Client: My target is a DUF218 domain-containing protein, and I have an 86-residue minibinder for it.

Target: MALSTETLRLAQLIWDYHHVNHTVQPADCIMVLGSHDLRVAERGAELWLQGYAPWLLLAGGLGRLTLGLWQETEADKFASVARQMGVPAEHILIENRSTNTGENVALAYQLLQARQIQVNRFILVQKPYMERRTLATFEKQWPGKQTEILVTSPQISFADYPNPEVSPEEVIAIMLGDLQRIKVYPEKGYQTYQPIPAEVWSAYEQLIAQGFTNHLIAE

Starting design: MIFKDKKGKELNAKEAFALLYARAEGKEDASFDDLPPEMKDELIPKSEEQLKERLRKEGKKIVDYYEKKGDPDAEIFKKLIEEVLK

A model of the two together, with the target as the first chain:
């Protein structure tokens, strides 16, 4: 089914809201967060190769369901991409045992502490429409309270982001689920509060009414 | 159909899905109440329609995982799929 012009306009509002628009600056560590989209790993490796940090930390252990079928964790796939792009293995840190987002944060912290790597500034790399939730999660859960957190993503437009494995409709449904979590999760203690402009929330409600509900959580 | 975890807690189909998914993802010995609250909030499907969609999309992978390990949870998960998708 083709998406209407109005649906795409509403989706663009949600897409834009999810971006935090940080300027990348030299940092102590680049951390790539797990996803099915290898473009996230490419972005992290590009930043390392440009000299933005001495460490590239690749996180994502939620591949256990696929280890017997798909060979690798998300972090292991990311490491292969980074090495092919020229990042030396001795500058790659791998955290591949986490089973949820909160574990990604805790295990990354433990790994850095065990390696005696001090991080005063992080660059986090995630999918474009997850930048805001990534920021909110790390602000809440990262133990280094004085750590500056910058978030970035593959620099890809909403129009270009979908691919054969993830349809535009699925991207919309995921974006709405992430917005719902931005609304709901702060009171549960999982994330910091992120303001939601009225026009963004209105777009959310209109898109929910159109049926993009597959990634919503129970409230 | 009533599903039970290893401590005998009765679970509805959505909760059973969440537990079996979580166990396949690395919580291998967990009972339902051992799951972290954030994990429950993420994994329990919001609706019967969402549960059906998750089972259609991911059900085979989960069954294959349990079968490869020789885990009797494979049969429990197959019954969950049959019950929900019929």
């Amino acid at each position: 089914m083709a998406l209407s012009t109005e649906t795409l306009r509403l989706a663009q509002l949600i897409w834009d809201y999810h971006h935090v628009n940080h300027t990348v600056q030299p940092a102590d560590c680049i951390m790539v967060l797990g996803s099915h989209d290898l473009r996230v790993a490419e972005r992290g490796a590009e930043l390392w190769l440009q000299g933005y940090a001495p460490w590239l930390l690749l996180a994502g252990g939620l591949g256990r369901l696929t280890l017997g079928l798909w060979q690798e964790t998300e972090a292991d796939k990311f490491a292969s991409v980074a090495r092919q792009m020229g990042v030396p293995a001795e500058h790659i840190l791998i955290e591949n045992r986490s089973t949820n987002t909160g574990e990604n944060v805790a295990l990354a912290y433990q790994l850095l502490q065990a390696r005696q790597i001090q991080v005063n500034r992080f660059i986090l790399v995630q999918k474009p429409y997850m930048e805001r939730r990534t920021l909110a999660t790390f602000e809440k859960q990262w133990p280094g309270k004085q750590t500056e957190i910058l978030v970035t993503s593959p620099q890809i437009s909403f129009a270009d982001y979908p691919n054969p494995e993830v349809s535009p409709e699925e991207v919309i449904a995921i974006m709405l689920g992430d917005l719902q979590r931005i609304k709901v999760y702060p009171e549960k203690g999982y994330q910091t509060y992120q303001p939601i402009p009225a026009e963004v929330w209105s777009a959310y409600e209109q898109l929910i009414a159109q049926g993009f509900t597959n990634h919503l959580i129970a409230e | 159909m009533i599903f039970k975890d290893k401590k005998g807690k009765e679970l509805n189909a959505k909760e059973a899905f969440a537990l079996l998914y979580a166990r396949a993802e690395g919580k291998e010995d967990a009972s339902f109440d051992d799951l972290p609250p954030e994990m429950k909030d993420e994994l329990i499907p919001k609706s019967e329609e969402q549960l059906k969609e998750r089972l259609r999309k991911e059900g085979k992978k989960i069954v294959d995982y349990y079968e490869k390990k020789g885990d009797p949870d494979a049969e429990i998960f197959k019954k969950l799929i049959e019950e929900v998708l019929k």

How does it sit?

Consultant: Every structure and outcome here is computed, not measured. On the binder's second helix, D41 and E42 form salt bridges with target K188 and R181, while E38 lies against target Y190. The third helix spans the target's loops around L65 and N214. Binder loop residue K27 pairs with target E103, and binder K46 rests on target L216 to A218.

Client: Take this as the incumbent, the design each round builds on. In binder helix 1, F17 has no steady contact and Y21 grazes target L65. If I introduce F17Y and Y21M, does predicted binding go down?

Consultant: No, it goes up, and this becomes the incumbent. Neither new residue holds a steady contact, so the interface offers no clear explanation.

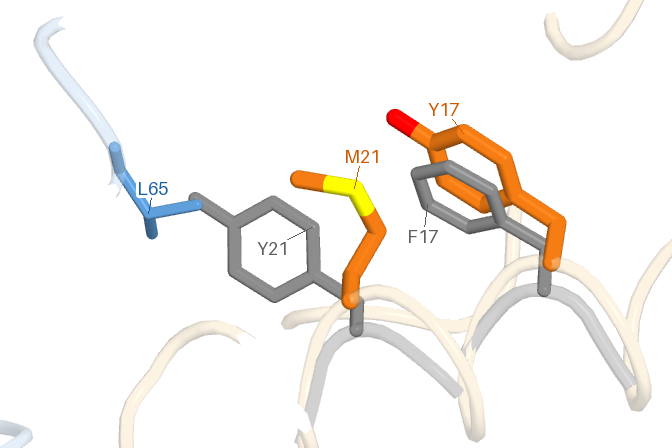
F17Y and Y21M with target L65, showing old side chains in gray, new ones in orange and target residues in blue. Here and below, any dashes link polar atoms that lie close in one sampled model; only those that persist from model to model count as bonds in the text.

Client: In helix 2, P37 brushes target Y190, while E38 lies against it and makes a backbone hydrogen bond. Does P37F with E38I lose or gain affinity?

Consultant: It loses a great deal of predicted affinity, so the incumbent stays. No reliable pose emerges. Two bulky hydrophobic residues may disturb the approach to Y190.

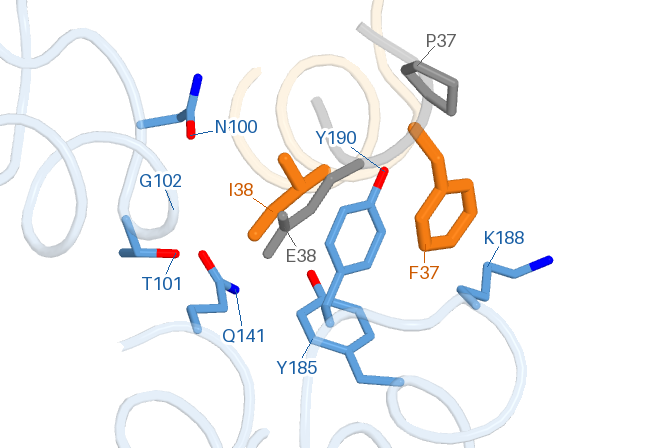
P37F and E38I with target residues including N100, K188 and Y190.

Client: A24 has no steady contact, E42 engages target R181 and Y185, and Q50 hydrogen-bonds to the target backbone at T213, N214 and L216. Do A24E, E42D and Q50R strengthen, weaken or preserve binding?

Consultant: They roughly preserve it, by this estimate, and are not adopted. E24 meets target L67, D42 keeps the R181 salt bridge, and R50 bonds to target E170 and H215. New contacts may offset those lost with Y185 and the loop backbone.

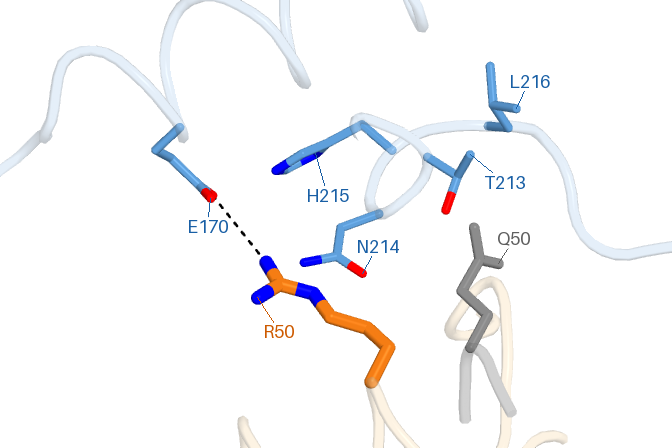
Q50R with target E170 and T213 to L216.

Client: D41 pairs with target K188, hydrogen-bonds to Y190 and touches Y185. K57, in helix 3, pairs with target E170. Do D41L and K57Y lower binding?

Consultant: Yes, predicted binding drops, with no dependable pose, so we keep the incumbent. Both substitutions remove a salt bridge, and either could be responsible.

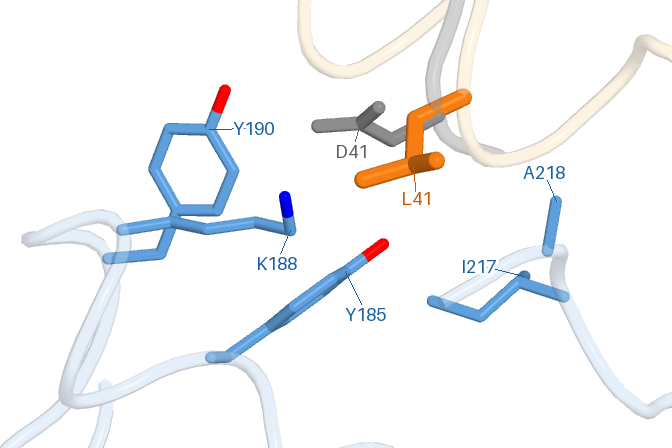
D41L with target Y185, K188 and Y190.

Client: E42 bonds to target R181 and Y185, while E58 has no steady partner. Does affinity fall or rise with E42A and E58D?

Consultant: It falls sharply in the prediction, leaving the pose uncertain and the incumbent in place. I suspect the missing carboxylate: aspartate at 42 still pairs with R181, whereas alanine cannot.

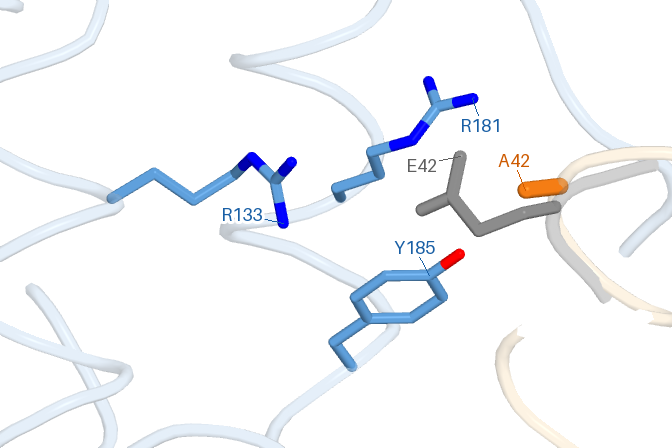
E42A, overlaid on the earlier pose, with target R133, R181 and Y185.

Client: A24 makes no lasting contact, and R54 skims target N214. What is your estimate for A24Y with R54T?

Consultant: Much weaker binding, by this estimate, so we discard it. The binder has no convincing placement. Tyrosine might crowd the nearby target loop, but the old contacts explain little.

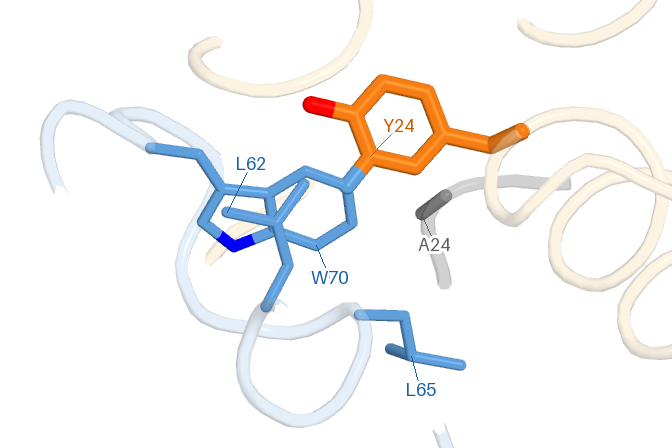
A24Y with target L62, L65 and W70.

Client: E25, in helix 1, lightly touches target L62, R64 and T99, and E42 holds R181 and Y185. Does binding go down with E25N and E42I?

Consultant: Yes, steeply in the model, with no trustworthy pose. The incumbent stands. This second loss of the acid at 42 suggests R181 needs its partner, though E25N may contribute.

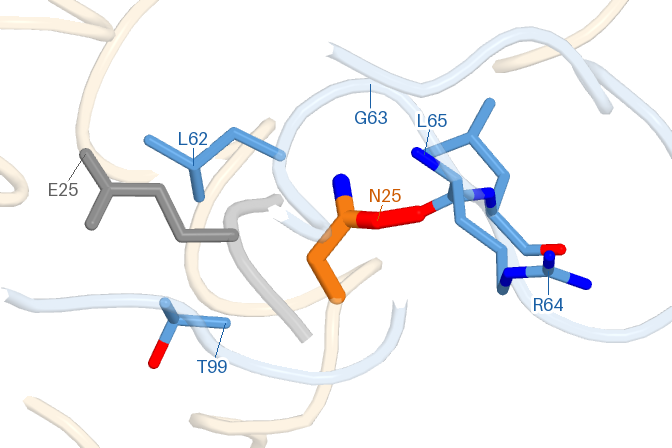
E25N with target L62 to L65 and T99.

Client: K27 pairs with target E103, and E53, in helix 3, grazes target N214. Do K27Y and E53D lose or gain affinity?

Consultant: Neither gain nor loss is predicted, so nothing carries forward. Y27 hydrogen-bonds to E103 and D53 to N214, while binder Y65 picks up target G68. A neutral hydrogen-bond donor may be enough for E103.

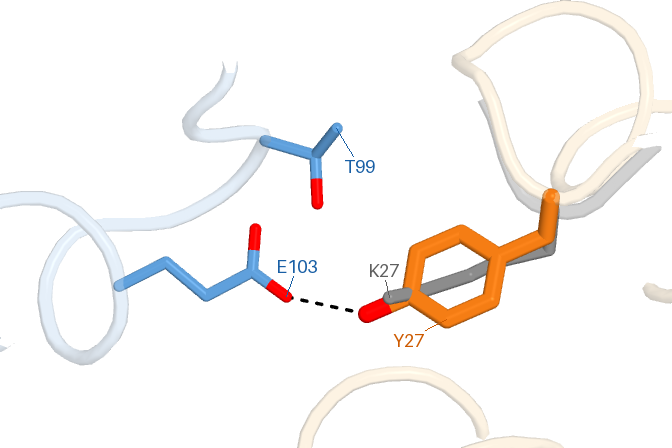
K27Y with target T99 and E103.

Client: E38 and D41 both bond to target Y190, and D41 also pairs with K188. Would E38D with D41Y strengthen, weaken or preserve binding?

Consultant: Weaken it greatly, by this estimate, and we pass it over. No pose is well supported. Tyrosine, like leucine, cannot balance K188's charge, although the shorter side chain at 38 could also matter.

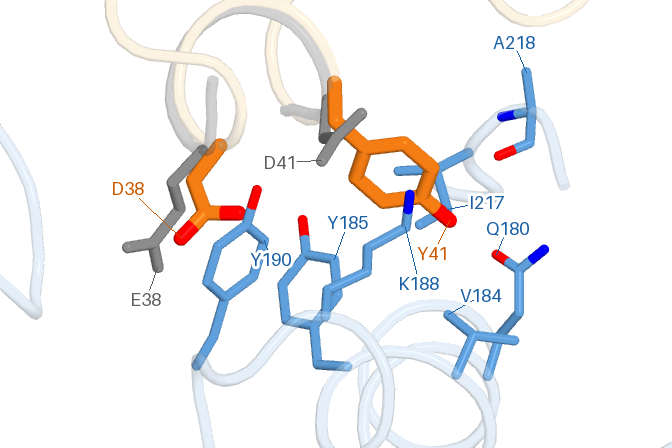
E38D and D41Y, overlaid on the earlier pose, with target Y185, K188 and Y190.

Client: Loop residue G26 has no steady contact, while Q50 bonds to the target backbone around N214. If I introduce G26W and Q50S, does binding drop?

Consultant: Yes, predicted binding drops heavily and the pose is unresolved, so the incumbent remains. Serine may lack the reach of glutamine or arginine, or the binder's loop may need glycine's flexibility.

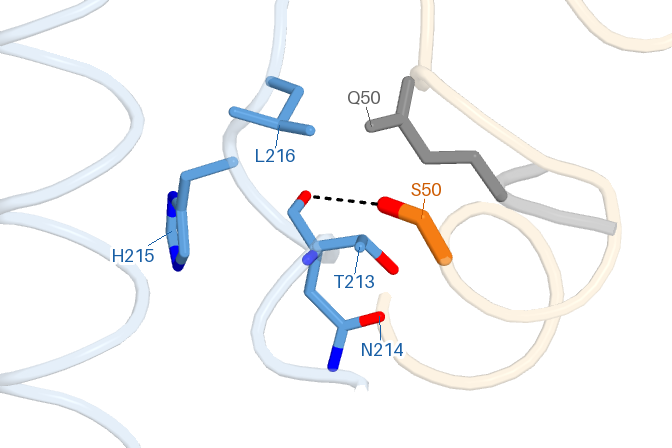
Q50S with target T213 to L216.

Client: R54 just reaches target N214, and I62, in helix 3, rests on target L67. Is affinity lost or gained with R54F and I62L?

Consultant: Much is lost in the prediction, with no credible pose, and we drop the pair. Both variants lacking R54 fare badly, hinting at a role its light contact does not explain.

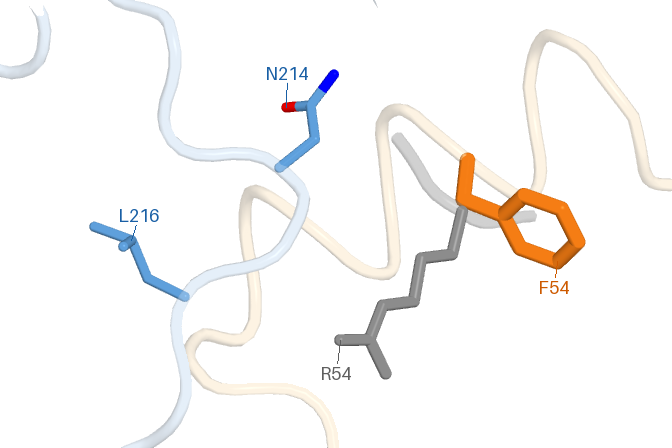
R54F, overlaid on the earlier pose, with target N214 and L216.

Client: K27 pairs with target E103. In helix 3, K61 brushes target L67 and Y65 lies against it. How do you rate K27E, K61R and Y65R?

Consultant: As far weaker in computed binding, without a settled pose, so they are set aside. E27 could repel E103, and R65 gives up an aromatic surface beside L67. The three effects cannot be separated.

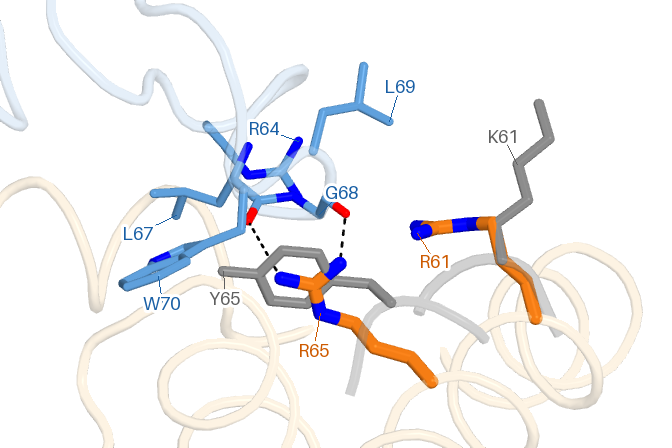
K61R and Y65R with target R64 and L67 to W70.

Client: E53 and K61 only graze target N214 and L67, respectively. Does binding go down with E53Q and K61R?

Consultant: No, predicted binding rises, giving a new incumbent. Q53 still only grazes N214, but R61 hydrogen-bonds to the backbone of target R64 and L67 and lies across G68 and L69. Arginine's several donors probably suit that loop, though Q53 may help. The previous round's loss now seems more likely to come from K27E or Y65R.

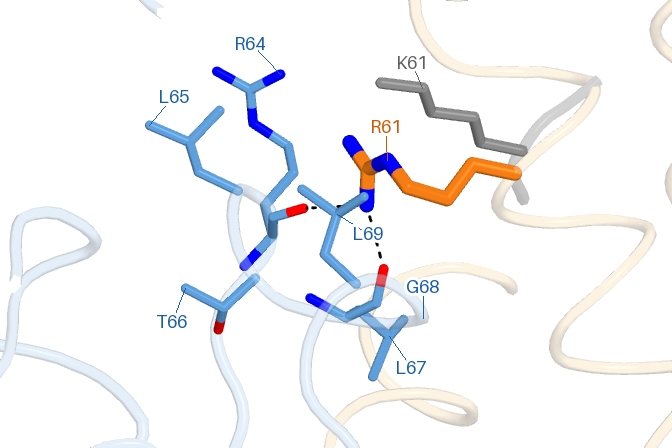
K61R with target R64 to L69.

Client: E25 now touches target L62 and G63 and bonds to the R64 backbone. Loop residue S47 has no steady contact, and K57 pairs with target E170. Do E25V, S47D and K57E lose or gain affinity?

Consultant: They gain predicted affinity and enter the incumbent. V25 nestles against L62, G63 and T99, which may suit a compact nonpolar group, while D47 and E57 have no steady partners. Binder P37 gains a backbone bond to target Y190 and binder K46 reaches T213, where Q50 loses a bond. No substitution can take sole credit, but the E170 salt bridge looks dispensable, making D41L the likelier cause of the earlier loss with K57Y.

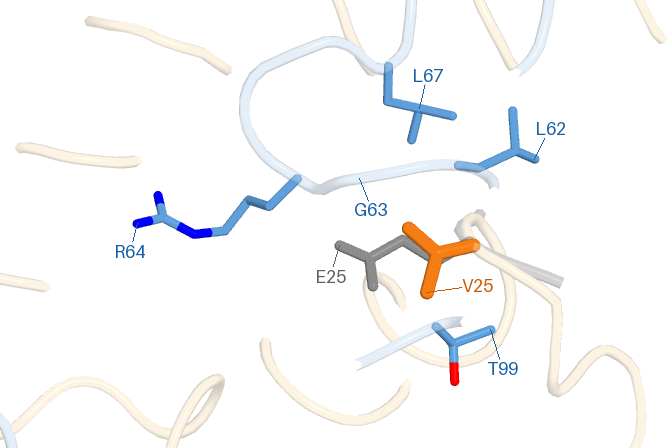
E25V with target L62, G63, R64, L67 and T99.

Client: K46 lies along target T213 and L216 to A218, and R61 grips the R64 to L69 loop. Do K46L and R61K strengthen, weaken or preserve binding?

Consultant: They weaken it substantially, by this estimate, and the incumbent is retained. The pose becomes unreliable. Lysine probably cannot reproduce arginine's backbone bonds, and leucine may fit less well than the long K46 side chain.

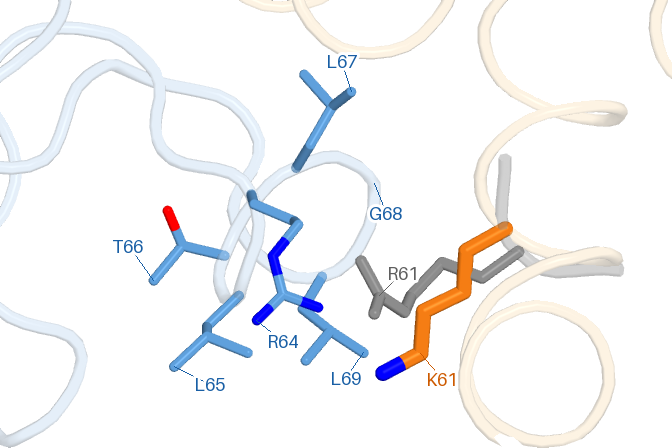
R61K, overlaid on the earlier pose, with target R64 to L69.

Client: E57 has no steady partner, and I62 sits against target L67. With E57D and I62L, does binding go down?

Consultant: No, it holds about steady in the model, so the incumbent stays. D57 remains unpartnered, L62 only brushes L67, and binder R61 loses its bond to target R64. Leucine seems tolerated, which points toward R54F in their earlier pairing.

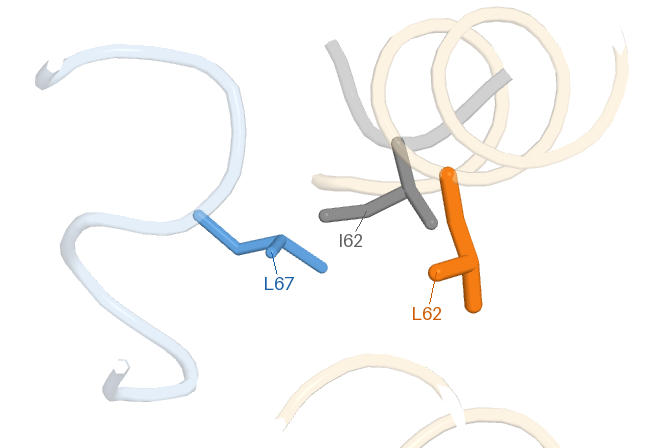
I62L with target L67.

Client: Which design comes out best?

Consultant: The one carrying F17Y, Y21M, E25V, S47D, E53Q, K57E and K61R. Its interface is confidently modelled, and its predicted binding is far better than the start's.

Final design: MIFKDKKGKELNAKEAYALLMARAVGKEDASFDDLPPEMKDELIPKDEEQLKQRLREEGKRIVDYYEKKGDPDAEIFKKLIEEVLK

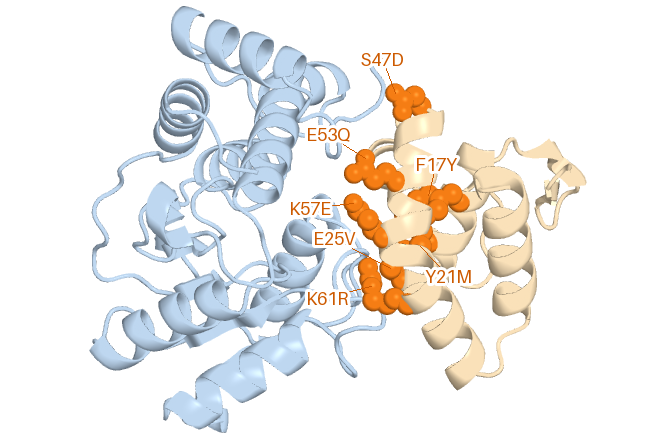
The final complex, with the target pale blue, the binder pale orange and side chains changed from the start as orange spheres.

Client: What does this target want from a binder?

Consultant: The predictions favor acids at binder positions 41 and 42, facing target K188 and R181 and hydrogen-bonding to Y190 and Y185, with P37 and E38 alongside. For the target's L62 to L69 loop, they favor arginine at 61 to bond the backbone, compact valine at 25, and hydrophobic side chains at 62 and 65 against L67. Binder M21, R54 and E58 also meet target R64 in the final model, E58 through a salt bridge.

Elsewhere, they favor a hydrogen-bond donor at 27 for target E103, lysine at 46 along L216 to A218, and a long polar side chain at 50 near N214. They argue against removing the acid at 41 or 42, placing an acid opposite E103, replacing R54, or adding large aromatics at 24 or 26. Because the substitutions come in groups, each single-position preference remains an inference.